The surface that this nanobody covers is mostly loop, with charged side chains lying beside a patch of leucine, threonine and tyrosine. It belongs to a 4-fold beta flower domain-containing protein from a Chloroflexota bacterium.

Target: MAKKKRKERPGYIWNTYGDWCATLVDGHIWDLRGNWIGWIDENRDVYKADGEWIGTLSRDMRILRKRTARSRALQEHIPETPPKPELPARATLPPSFAELTYSEIDVLEEDPQAFQRISDLKKDMD

Starting nanobody: QVQLVETGGGLVQAGGSLRLSCAASGNIFSIYEMGWFRQAPGKQRELVAAITRRGRAFYADSVKGRFTISRDNTKGSVYLQMNSLKPEDTAVYYCAANRRKYGPDEFDYWGRGTQVTVSS

Here is the predicted structure of the unmutated complex.
Amino acid sequence: MAKKKRKERPGYIWNTYGDWCATLVDGHIWDLRGNWIGWIDENRDVYKADGEWIGTLSRDMRILRKRTARSRALQEHIPETPPKPELPARATLPPSFAELTYSEIDVLEEDPQAFQRISDLKKDMD
Amino acid sequence: QVQLVETGGGLVQAGGSLRLSCAASGNIFSIYEMGWFRQAPGKQRELVAAITRRGRAFYADSVKGRFTISRDNTKGSVYLQMNSLKPEDTAVYYCAANRRKYGPDEFDYWGRGTQVTVSS
């Protein structure tokens, strides 16, 4: 018999200012209103609902990318929107964040609308 | 496209202060990361300070704690407050702008520069 999988606890996604920006449940990302807005893969790479890569989820739960990161083609395989899970109404206190270096970009600090923005990358990349 | 003009350079005694200003002309100043670079004669141009679109600042180790970069997106201006100046800060200071989201960290637009001279 297959072992029943435990429900994962929600993760809180932050910006460097300590704002709660989104909730992570089972690899899927939900905004504070409960809308599905993206996902992460097994490498913790973060994708928007339209398939745009925007960064990697750090250990301290920020979405970071290198300043020199190369753009990526839009991900063609978009997962089906999962059923809405039970989402917290409030976050915990944010952790102490590692100091950002010049080489690092906090994606949600620099673009608070990153998940809502329709990607321009596919029009400019090719 | 953006045009950049630096002002505020000059001659100052060691230990003194100067405030550089960079006026940006052009639309949508707020989409640019801004930086201050400097170049002394016979040396490579170096980054002094950078400030992201949203105001996060970074500094060269040689100026950390003495210099402060800031921006005013409403006026389209970038500033460099330089305190505790040393003779080794003598250089031409350039304002630069970068709009790139990805790829090499290169600034695409440059001002003409303003001379800063710090005497002993």

All structures and effects on binding here are computational predictions, not experimental measurements. Numbering runs sequentially along each chain, without an antibody scheme. At the outset, binder Leu47, Ala50 and Phe58 gather around target Tyr102, while binder Glu33 forms a salt bridge with target Arg67. Each mutant is built on, and compared with, the best design so far, called the template.

## Mutant 1: Position 56

Problem: In CDR2, Arg56 rests against target Thr16 and Leu100 and forms a salt bridge with Glu109. What does R56Y do?

Solution: The mutant ranks better and becomes the template. Tyr56 keeps the Thr16 and Leu100 contacts and hydrogen-bonds to the Leu100 backbone, while binder Thr52 picks up target Glu109. These gains seem to outweigh the salt bridges lost here and at binder Lys101.

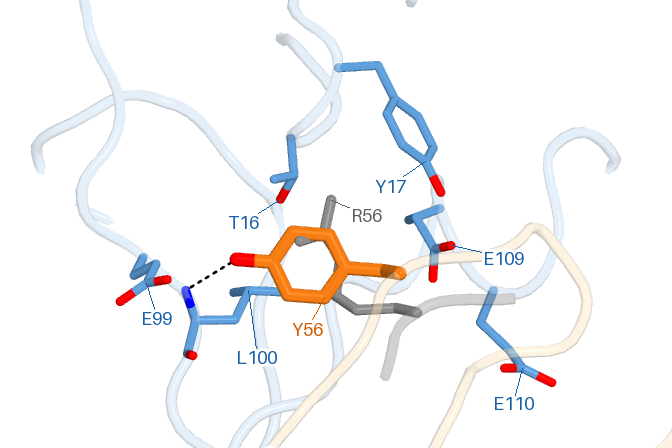
R56Y, with the old side chain gray, the new one orange, and target residues including Thr16, Leu100 and Glu109 blue. In every panel, a dashed line is a polar contact in that particular model; the text goes by what most predictions agree on, which may be fewer bonds.

## Mutant 2: Leucine and lysine

Problem: Binder Arg54 contacts target Tyr17, Glu109 and Pro112, and binder Tyr102 lies against target Trp53, Arg65, Arg70 and Ser71. How do R54L and Y102K fare?

Solution: Predicted affinity decreases sharply. Leu54 still reaches target Tyr17 and Glu109, but Lys102 only grazes Ser71. Losing the ring's broad packing is one plausible cause.

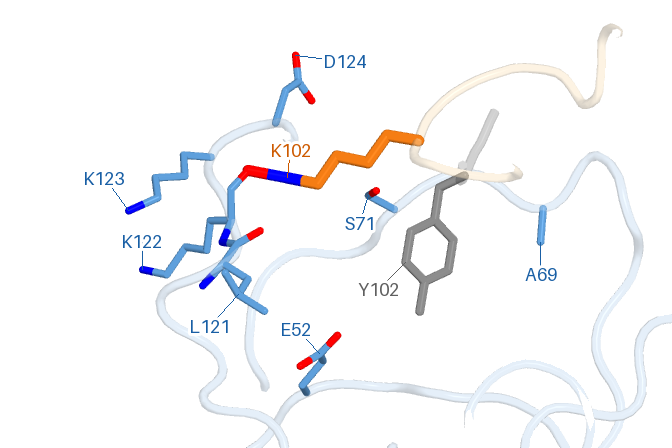
Y102K near target Glu52, Ala69 and Ser71.

## Mutant 3: All three CDRs

Problem: Binder Tyr32 has no lasting contact, Thr52 hydrogen-bonds to target Glu109, Arg53 pairs with target Glu110, and Lys101 brushes target Arg67. What follows from Y32W, T52R, R53I and K101S?

Solution: The modelled interaction gets stronger, and all four mutations are carried forward. In a shifted pose, Trp32 covers target Ile105, Glu109 and Glu110, and Arg52 hydrogen-bonds to the backbone of target Tyr102 and Glu104, despite the like charge of Arg67 nearby. Ser101 makes backbone hydrogen bonds with target Arg65 and Glu110, Ile53 touches little, and Arg54 now pairs with target Asp19. Added packing and backbone bonds probably help, though no mutation can be credited alone.

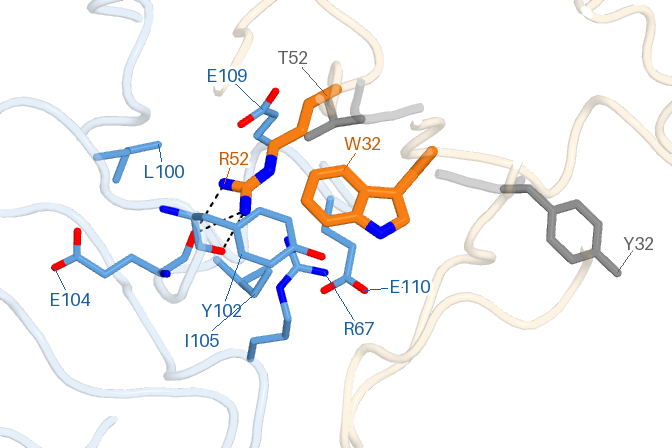
T52R and Y32W among target Arg67, Tyr102, Glu104, Ile105 and Glu110.

## Mutant 4: Glutamate at 52

Problem: Binder Arg52 holds the target backbone, Gly55 skims target Tyr17, Tyr102 now meets target Ala114 and Arg117, and Phe107 leans on the target's own Tyr102. What do R52E, G55S, Y102L and F107W bring?

Solution: The mutant ranks far worse, with no reliable placement on the target. Glutamate might seem suited to target Arg67, but it cannot donate arginine's hydrogen bonds, which may be part of the reason.

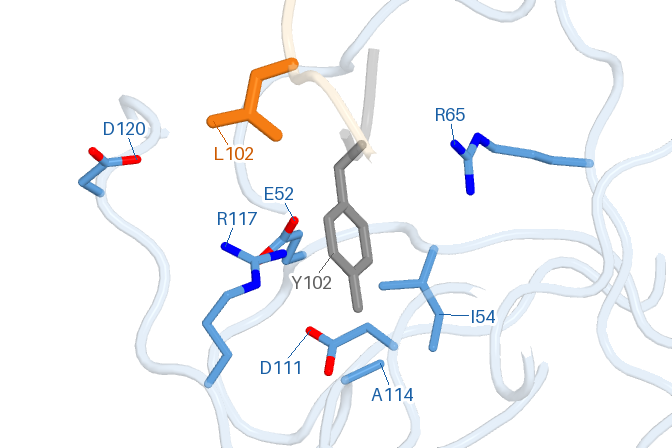
Y102L, overlaid on the template's pose, near target Ala114 and Arg117.

## Mutant 5: Two CDR3 rings

Problem: Y102I and F107A remove the binder rings that meet target Ala114 and Arg117, and target Tyr102, respectively. How does the prediction respond?

Solution: Predicted affinity is essentially unchanged, and the template stays. Neither new residue keeps a steady contact, and binder Asp105 loses its salt bridge to target Arg65. The contacts do not explain why this costs so little.

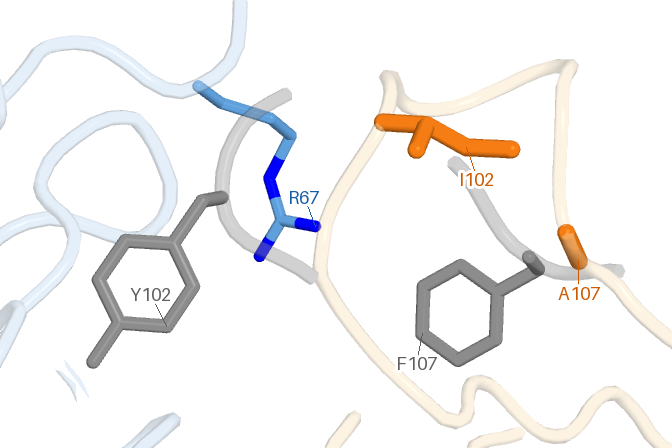
Y102I and F107A with target Arg67, the template overlaid on the new pose.

## Mutant 6: Rearranging charges

Problem: Binder Glu33 pairs with target Arg67, Ala50 and Arg52 contact target Tyr102, and Arg100 bonds to the backbone of target Glu110. What comes of E33R, A50F, R52L and R100K?

Solution: The modelled interaction gets much weaker, and no convincing pose emerges. Likely contributors are repulsion between binder Arg33 and target Arg67 and the loss of Arg52's hydrogen bonds.

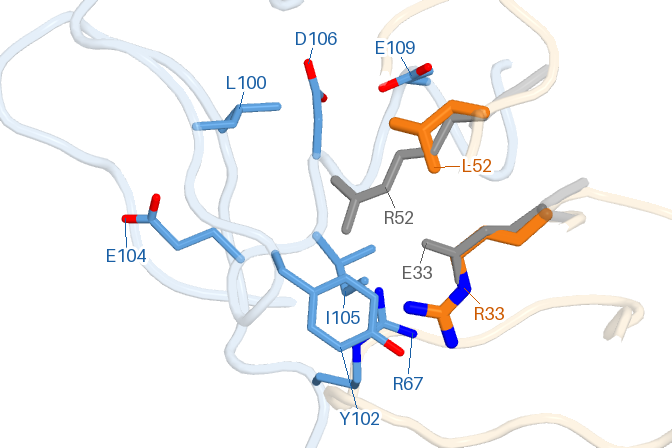
R52L and E33R, overlaid on the template's pose, near target Arg67, Tyr102 and Glu104.

## Mutant 7: Position 58

Problem: Binder Phe58 spans target Leu100, Thr101 and Tyr102. What is the effect of F58L?

Solution: The mutant ranks about level with the template, which keeps Phe58. Leu58 gives up target Leu100 but holds the other two, suggesting that a smaller hydrophobic side chain can do most of this job.

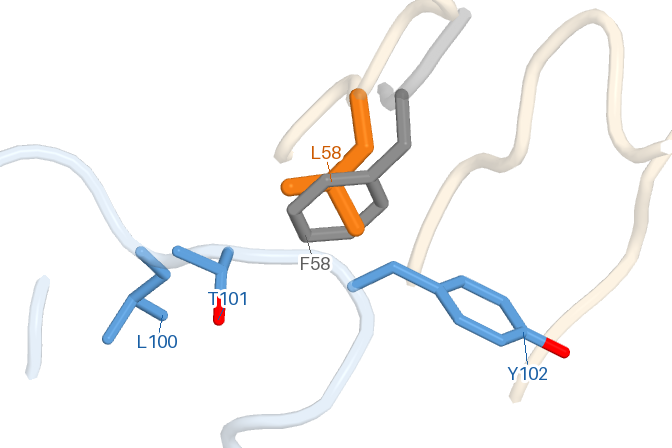
F58L beside target Leu100, Thr101 and Tyr102.

## Mutant 8: Glycine and arginine

Problem: Binder Asn98 scarcely reaches target Arg67, and binder Tyr102 sits against target Ala114 and Arg117. Where do N98G and Y102R lead?

Solution: This mutant is predicted to bind more tightly and becomes the template. Arg102 forms a salt bridge with target Asp120, packs against Leu121 and makes a backbone hydrogen bond with Arg65. Binder Trp32 also gains a bond to target Glu110. The new charge pair is a plausible cause, although Gly98, with no steady contact, may help by reshaping CDR3.

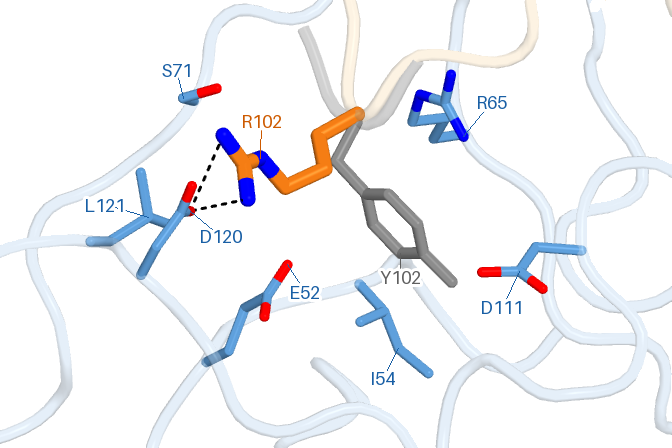
Y102R among target Arg65, Asp120 and Leu121.

## Mutant 9: One hydroxyl

Problem: Binder Tyr56 lies on target Thr16 and Leu100 and bonds to the Leu100 backbone. What happens when Y56F removes its hydroxyl?

Solution: Predicted affinity decreases. Phe56 only brushes target Tyr17, Leu100 and Glu109, so the hydrogen bond probably also seats the ring for packing.

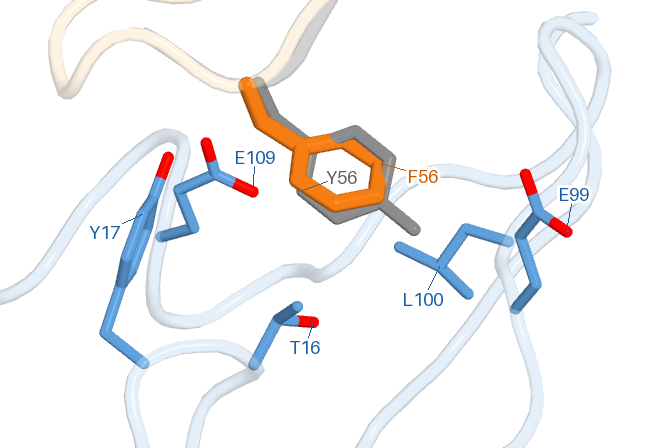
Y56F near target Thr16, Tyr17 and Leu100.

## Mutant 10: Three reversions and an arginine

Problem: Binder Trp32 covers target Ile105, Glu109 and Glu110, Arg52 and Tyr56 bond to the target backbone, and Gly103 skims target Arg65 and Arg70. What do W32Y, R52T, Y56R and G103R produce?

Solution: The mutant ranks far worse and has no dependable pose. Three hydrogen-bonding side chains are replaced at once, and a positive charge arrives beside two target arginines; either could be responsible.

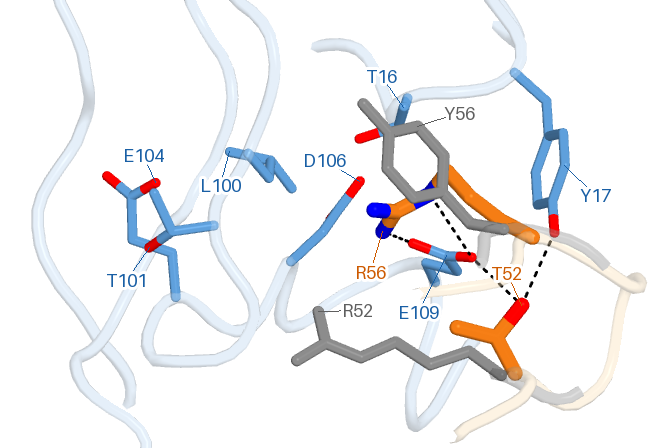
R52T and Y56R with target Thr16, Leu100, Glu104 and Glu109.

## Mutant 11: CDR2 and Asp105

Problem: Binder Arg54 pairs with target Asp19, Tyr56 and Phe58 share target Leu100, and Asp105 pairs with target Arg65 and bonds to Arg67. How do R54I, Y56I, F58Y and D105G turn out?

Solution: Binding is predicted to be much weaker, and the pose is uncertain. Removing two salt bridges along with the Tyr56 hydroxyl may account for it.

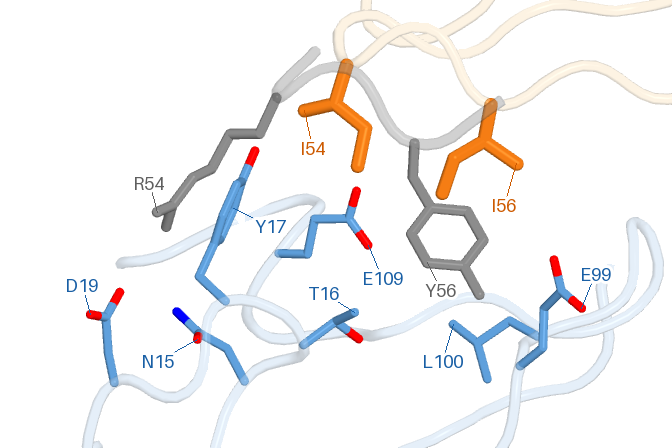
R54I and Y56I with target Thr16, Tyr17, Asp19 and Leu100.

## Mutant 12: CDR2 and Pro104

Problem: Binder Ile53 grazes target Glu109, Arg54 engages target Tyr17 and Asp19, Phe58 spans target Leu100 to Tyr102, and Pro104 rests on target Thr68 and Arg70. What about I53R, R54K, F58I and P104L?

Solution: The modelled interaction weakens greatly. Lys54 preserves the salt bridge, but Ile58 retains only target Tyr102, and Arg53 and Leu104 make just glancing contacts. Thinner packing in two loops is a likely explanation.

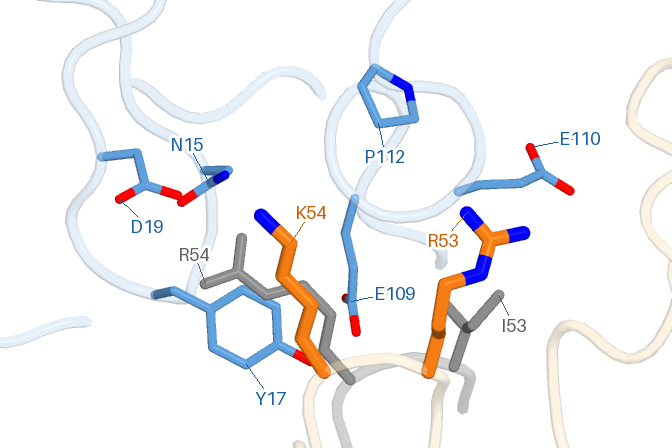
R54K and I53R near target Tyr17, Asp19 and Pro112.

## Mutant 13: Three arginines and a serine

Problem: Binder Arg52 and Ser101 make hydrogen bonds involving backbone, while Arg54 and Arg102 pair with target Asp19 and Asp120. What results from R52P, R54I, S101N and R102Y?

Solution: Predicted affinity falls steeply, and the binder cannot be placed with confidence. Both target aspartates presumably lose their partners, and proline may distort CDR2.

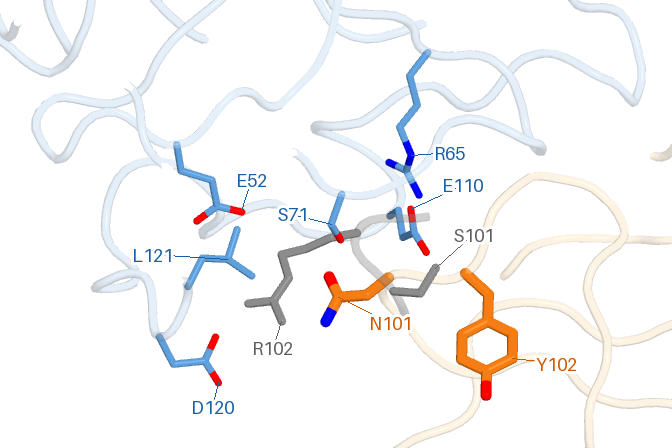
R102Y and S101N, overlaid on the template's pose, near target Arg65, Glu110 and Asp120.

## Mutant 14: Valine and tyrosine

Problem: Binder Arg54 contacts target Tyr17 and Asp19, and Gly103 lightly touches target Arg65 and Ala69 to Ser71. How do R54V and G103Y compare with the template?

Solution: The mutant ranks far worse. Tyr103 packs widely, including against target Trp53, but Val54 cannot pair with target Asp19, and binder Trp32, Arg102 and Pro104 each lose a contact. Those losses apparently outweigh the new packing.

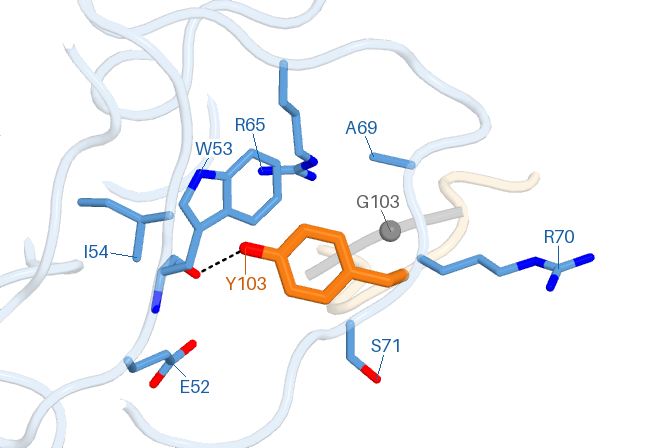
G103Y among target Trp53, Arg65, Ala69, Arg70 and Ser71.

## Mutant 15: Position 104

Problem: Binder Pro104 sits against target Thr68 and Arg70. What does P104Y change?

Solution: The mutant is predicted to bind more weakly. Tyr104 merely grazes target Arg67, and binder Arg102 and Asp105 lose their bonds to target Arg65. Proline's rigidity may hold CDR3 in shape, which also fits mutant 12.

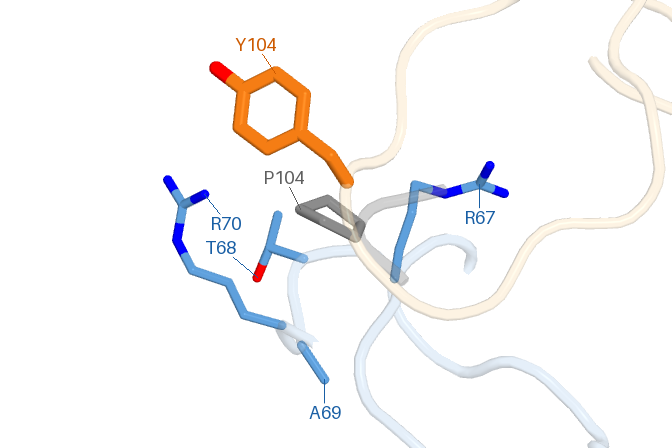
P104Y beside target Arg67, Thr68 and Arg70.

## Mutant 16: Two reversions

Problem: Binder Arg52 bonds to the backbone of target Tyr102 and Glu104, and Arg102 engages target Arg65, Asp120 and Leu121. What if R52T and R102Y restore the starting residues?

Solution: The modelled interaction gets far weaker, leaving no trustworthy pose. Both residues are tolerated in the starting nanobody, so the remodelled interface seems to depend on one or both arginines.

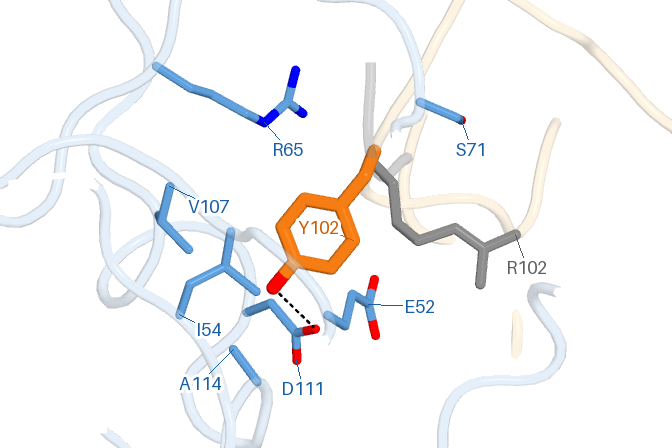
R102Y near target Glu52, Arg65 and Ala114.

## What the target wants

Mutant 8 is the best design overall. It carries Y32W, T52R, R53I, R56Y, N98G, K101S and Y102R, ranks far better than the start, and has a confidently predicted interface.

Final nanobody: QVQLVETGGGLVQAGGSLRLSCAASGNIFSIWEMGWFRQAPGKQRELVAAIRIRGYAFYADSVKGRFTISRDNTKGSVYLQMNSLKPEDTAVYYCAAGRRSRGPDEFDYWGRGTQVTVSS

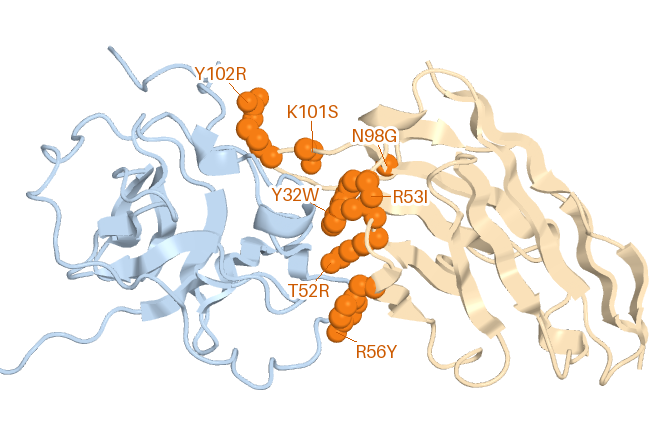
The final complex, with the target pale blue, the binder pale orange and side chains that differ from the start as orange spheres.

The predictions favor a binder that covers the target's Leu100 to Glu104 stretch and donates hydrogen bonds to its backbone. The clearest case is binder Tyr56, which outranks both arginine and phenylalanine in single mutations. Binder Arg52 also appears central: every mutant replacing it loses a reliable pose, though none changes it alone. Position 58 accepts phenylalanine or leucine.

Around this core, the favored design pairs binder Glu33, Arg54, Arg102 and Asp105 with target Arg67, Asp19, Asp120 and Arg65, respectively, and lays a broad Trp32 ring over target Ile105, Glu109 and Glu110. Support for these comes only from combined mutations, whereas the preference for proline over tyrosine at binder position 104 is isolated.

The predictions argue against removing the hydrogen-bond donors, stripping or reversing the paired charges, and crowding the CDR3 tip with bulky side chains, even ones that add contacts of their own.